Biochemist: The target is the HEPN AbiU2-like domain-containing protein from Peribacillus.

Target sequence: MSKHKTDDILIRQVPILRDFLYHYATYKELIHNENNLSGSKLFWKFTTDAHLLTSVNYWCMVFGSTSNPTHYSKVDFTEEYNYVPFKEYFLEVLNMTHEDYTKYWLKIKGFRDKFSAHREIGYKEPAPYLDIAHKVALHYVSWLEKYITMSSLEMMVEQYQEELQPMIESFKVK

Starting binder: SLSPERRAAVEASVREASAVLGLPPPDPEHPADVFELLRRLGRTKSPKARRARASVYINYKLMAEELERR

Structural biologist: All structures and binding effects here are computed, and only experiments could confirm them.

Biochemist: In the binder's first helix, A9 rests against target S151. What does A9→N do?

Structural biologist: It ranks about the same, so the starting design remains the current lead. Asparagine touches target M150 as well as S151, while binder L62 loses contact with target R18. There seems to be room for a slightly larger side chain, but no benefit.

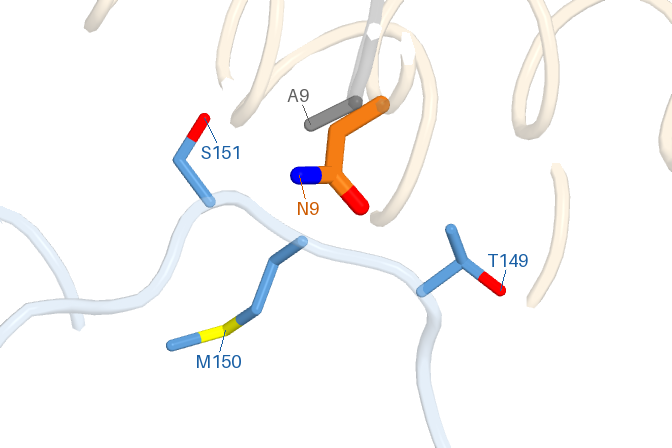
A9→N beside target T149, M150 and S151, with the old side chain gray, the new one orange and target residues blue. These views use one predicted model apiece and draw its polar contacts as dashes; the discussion ignores those that don't recur across predictions.

Biochemist: Binder N59, in helix 3, touches target M150 and hydrogen-bonds to the backbone of T149 and S151, with a further bond to S151. How does N59→F fare?

Structural biologist: Far worse, with no reliable placement on the target. Asparagine's amide can both donate and accept hydrogen bonds, which suits an exposed loop backbone. A phenyl ring probably fails because it cannot replace them.

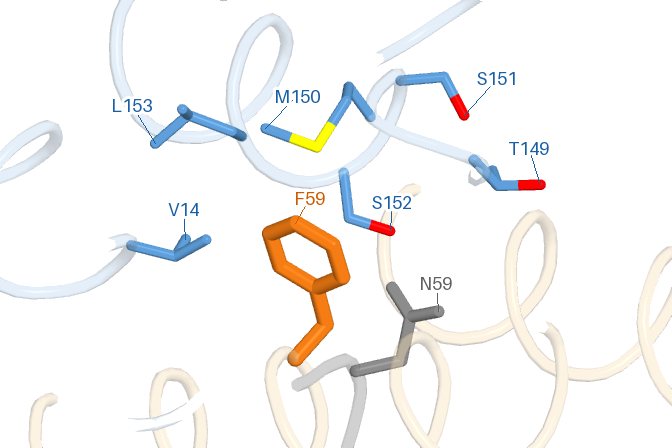
N59→F near target V14 and T149 through L153.

Biochemist: What about R6→E + A9→D + R53→I? In helix 1, R6 touches target S151 and M156 and hydrogen-bonds to Q159, while A9 meets S151. In helix 3, R53 forms salt bridges with target D7 and D8.

Structural biologist: The mutant ranks far worse, and its binding mode is uncertain. Removing positive charges and adding negative ones may suit this acidic surface poorly, but no single mutation can be blamed.

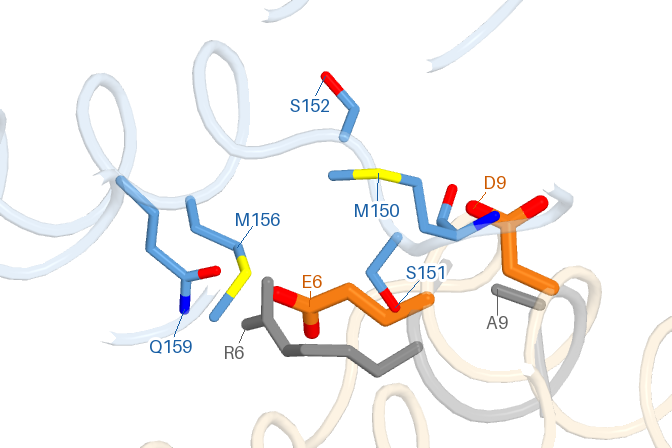
A9→D and R6→E near target M150, S151, S152, M156 and Q159.

Biochemist: E16, in binder helix 1, hydrogen-bonds to target T149. What happens with E16→S?

Structural biologist: The ranking becomes far worse. Serine makes no lasting contact with the target, and binder R6 comes away from target S151. Although serine can hydrogen-bond, it is probably too short to reach T149.

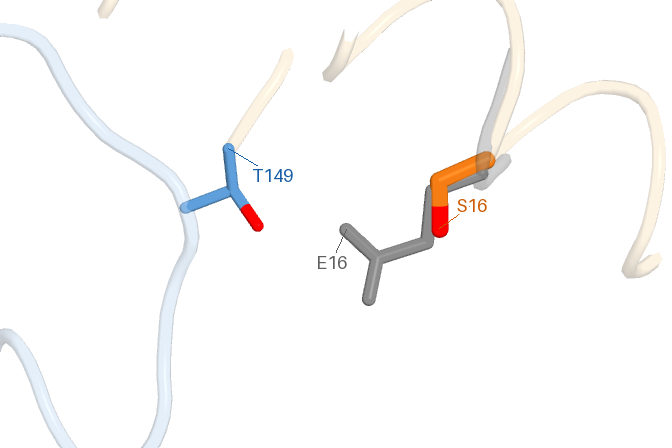
E16→S beside target T149.

Biochemist: Take R6→E + R53→I + I58→R. Besides the two arginines, this changes I58 in helix 3, which lies against target L10 and V14.

Structural biologist: That combination ranks far worse and yields no dependable complex. A charged side chain would plausibly be unwelcome on that hydrophobic patch. However, both arginine mutations also appear in the earlier combination, so the effect of I58→R is unresolved.

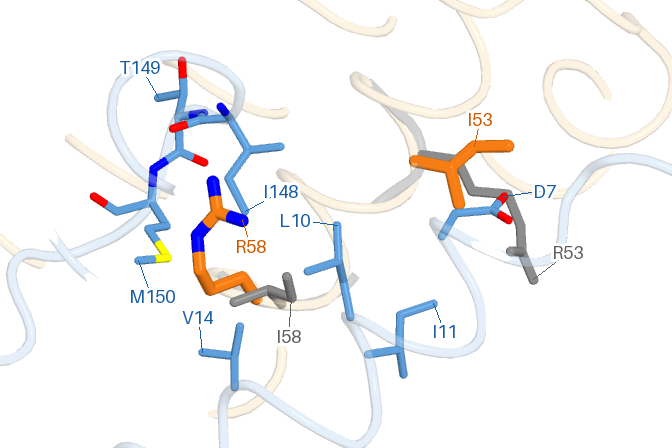
I58→R and R53→I, overlaid on the earlier design's pose, near target D7, L10, I11, V14 and I148 through M150.

Biochemist: Back at N59, with its hydrogen bonds to target T149 and S151, how does N59→M do?

Structural biologist: It too ranks far worse, without a trustworthy docking arrangement. Methionine is more flexible than phenylalanine but also lacks the amide, which suggests that the ring's bulk is not the whole problem.

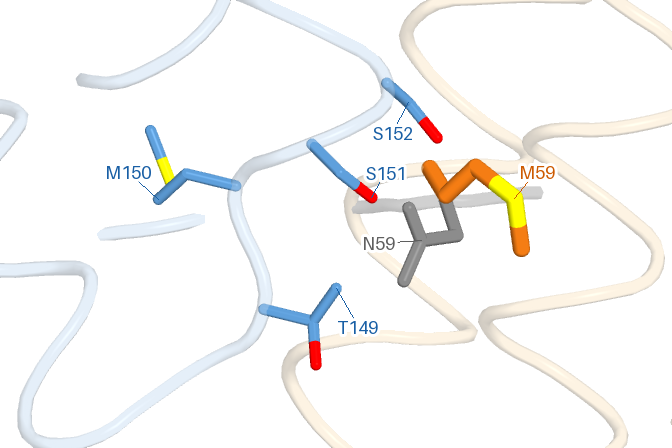
N59→M beside target T149 through S152.

Biochemist: S55, a helical turn away, hydrogen-bonds to the backbone of target T149. And S55→F?

Structural biologist: The mutant comes out far worse, and the prediction cannot settle where it sits. Phenylalanine removes the hydroxyl and likely crowds a place where the helix approaches the target loop closely.

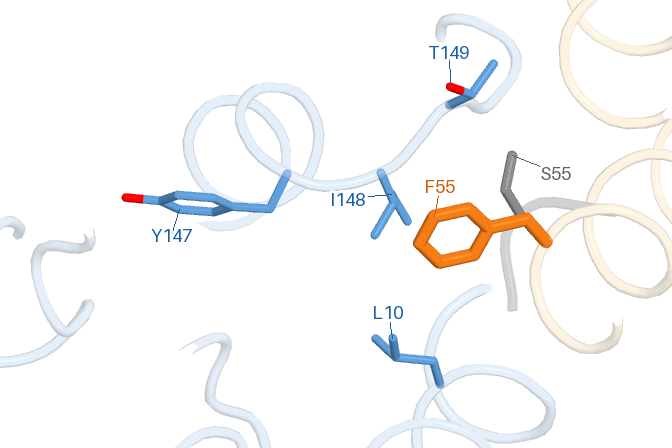
S55→F near target L10, Y147, I148 and T149.

Biochemist: N59→Q lengthens the side chain that bonds to target T149 and S151, while keeping its amide. What is the result?

Structural biologist: Again it ranks far worse, with no convincing bound position. The extra methylene probably puts the amide out of register with the loop. Taken together, the substitutions suggest that this site needs both asparagine's chemistry and its length.

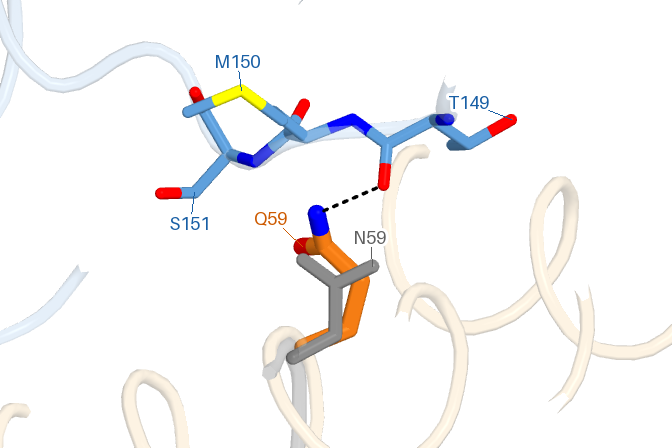
N59→Q beside target T149, M150 and S151.

Biochemist: V34, in binder helix 2, has no persistent contact with the target. What does V34→A do?

Structural biologist: It ranks better and becomes the current lead. Alanine stays clear of the target too. Elsewhere, binder S55 now nestles against target T149, and binder R6 no longer leans on target S151. Alanine favors helices more than valine does, which might help the fold, but the contacts do not explain the gain.

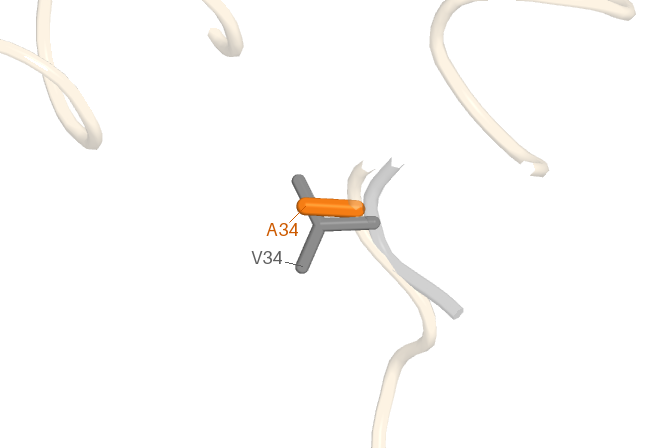
V34→A, with no target residue close enough to be drawn.

Biochemist: On that background, what about R53→L, replacing the arginine paired with target D7 and D8?

Structural biologist: It ranks far worse. Leucine finds no stable partner on the target, and other contacts shift: binder R50 leaves target D7, while binder R51 gains salt bridges to target D7 and E79. These apparently cannot make up for the lost pairing.

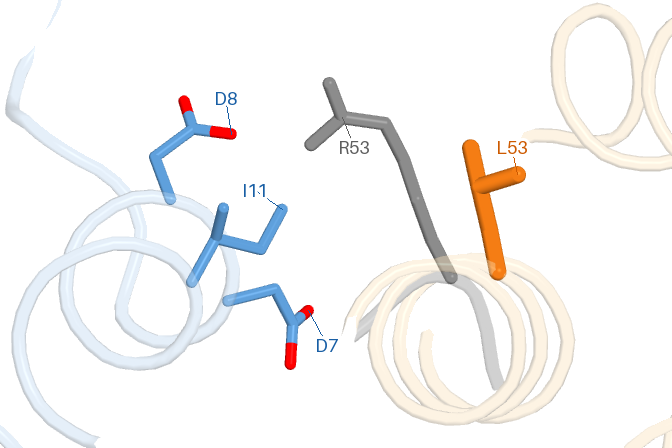
R53→L near target D7, D8 and I11.

Biochemist: R53→K keeps a positive charge facing those same aspartates. How does it compare with the current lead?

Structural biologist: Lysine also ranks far worse. It holds on to target D7 but loses D8. Charge alone seems insufficient, probably because arginine's longer reach and broad guanidinium group let it engage both carboxylates.

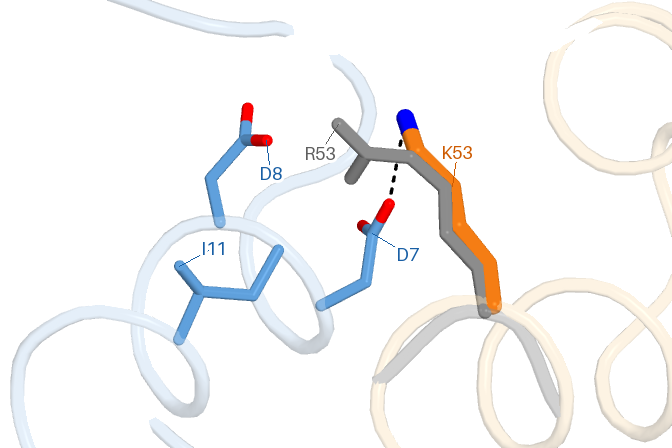
R53→K near target D7, D8 and I11.

Biochemist: Consider E16→Y + P47→I + R70→G. E16 bonds to target T149, P47 in helix 3 touches target E79, and R70, at the binder's tail, has no regular partner.

Structural biologist: Together they rank far worse, leaving the binder's placement in doubt. Losing glutamate may contribute, given the result with E16→S, but these mutations cannot be separated.

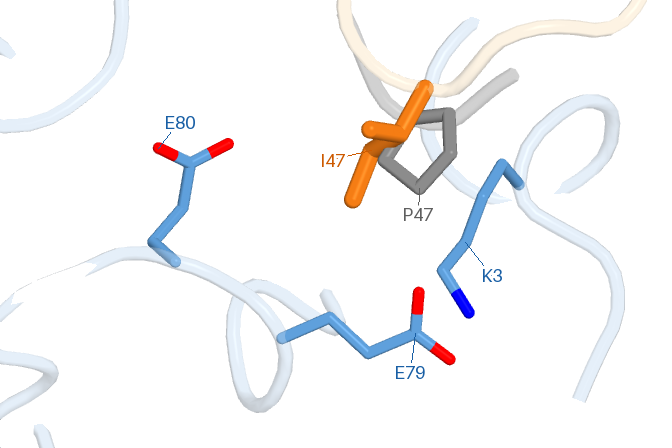
P47→I near target K3, E79 and E80.

Biochemist: E5, early in binder helix 1, lies against target M155. How does E5→D fare?

Structural biologist: This one ranks better and takes over as the current lead, retaining V34→A. Aspartate keeps the M155 contact and adds a hydrogen bond to the backbone of target S152. Binder I58 also picks up target I11, while binder R6 loses a hydrogen bond to target S151. The shorter side chain likely positions its carboxylate well for the backbone NH.

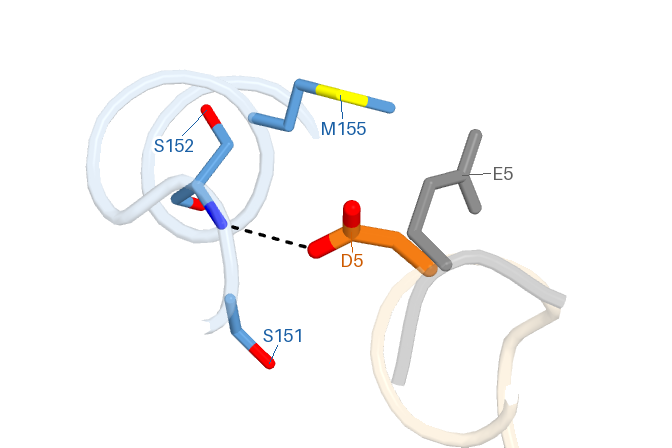
E5→D beside target S151, S152 and M155.

Biochemist: Y57, in binder helix 3, sits against target I11. What does Y57→F change?

Structural biologist: The ranking is essentially unchanged, and the current lead keeps its tyrosine. Phenylalanine covers target I11 as well, so the hydroxyl appears dispensable.

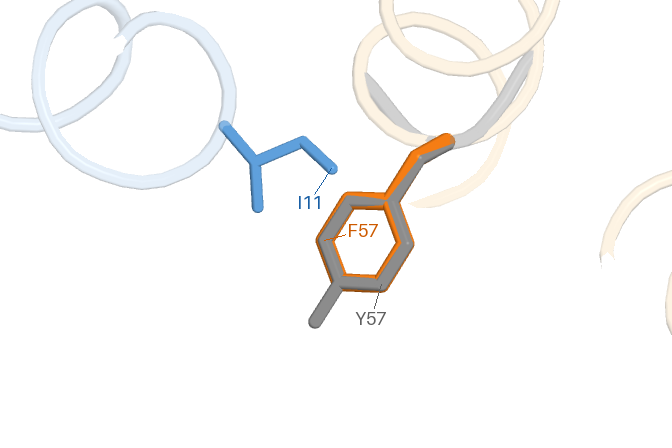
Y57→F beside target I11.

Biochemist: And R6→Q + K61→D + E65→F? In the current lead, R6 touches target M156. In helix 3, K61 touches target P15, and E65 forms a salt bridge with target R18.

Structural biologist: The mutant ranks better and becomes the current lead. Q6 keeps the contact with target M156, D61 takes over the salt bridge to target R18, and F65 settles against target R18, Y22 and M156. Binder L62 and E66 gain contacts with target L153 and M156, respectively, although binder R51, S55 and I58 each give up some packing. Moving the acid to position 61 plausibly preserves the charge pairing while freeing position 65 for a ring, but no mutation can take the credit alone.

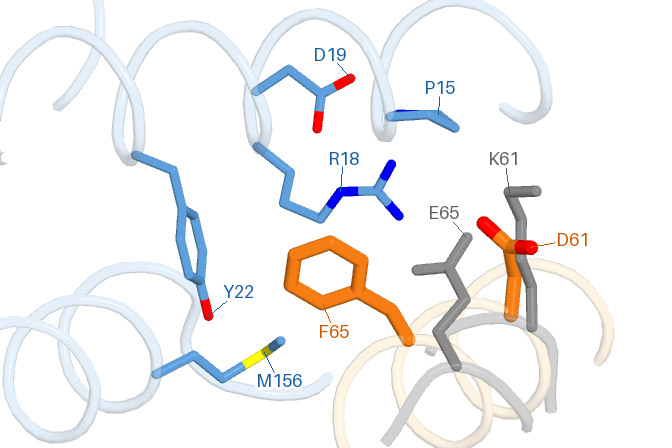
E65→F and K61→D near target P15, R18, D19, Y22 and M156.

Biochemist: Which design is best overall?

Structural biologist: The one carrying E5→D + R6→Q + V34→A + K61→D + E65→F. It ranks far better than the starting design, and its interface is predicted with confidence.

Final binder: SLSPDQRAAVEASVREASAVLGLPPPDPEHPADAFELLRRLGRTKSPKARRARASVYINYDLMAFELERR

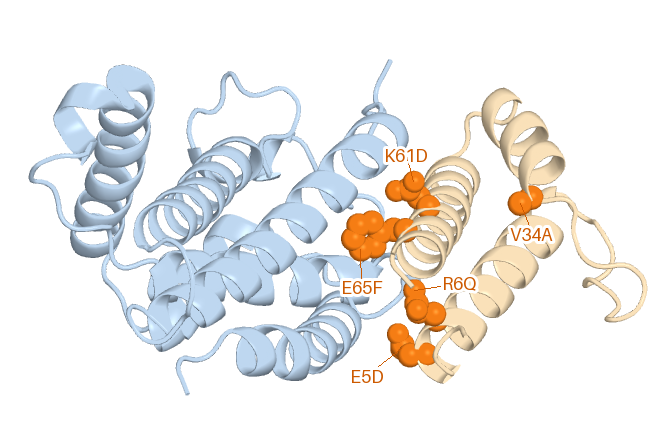
The whole final complex, with the target pale blue, the binder pale orange and side chains that differ from the start as orange spheres.

Biochemist: So what does this target want from a binder?

Structural biologist: The predictions favor precisely sized polar side chains along the target's loop from T149 to S152: asparagine at binder position 59, serine at 55, glutamate at 16 and aspartate at 5. They also favor arginine at 53, spanning target D7 and D8.

Between these anchors, binder A54, Y57 and I58 cover the hydrophobic surface of target L10, I11 and V14, and phenylalanine serves equally well at 57. Around target R18, Y22 and M156, the favored arrangement is an acid at 61 and an aromatic ring at 65, supported only in combination with glutamine at 6. Away from the interface, alanine is preferred to valine at 34.

The changes to avoid are lengthening N59 or removing its amide, putting a bulky ring at 55, shortening E16 to serine, and replacing R53, even with lysine.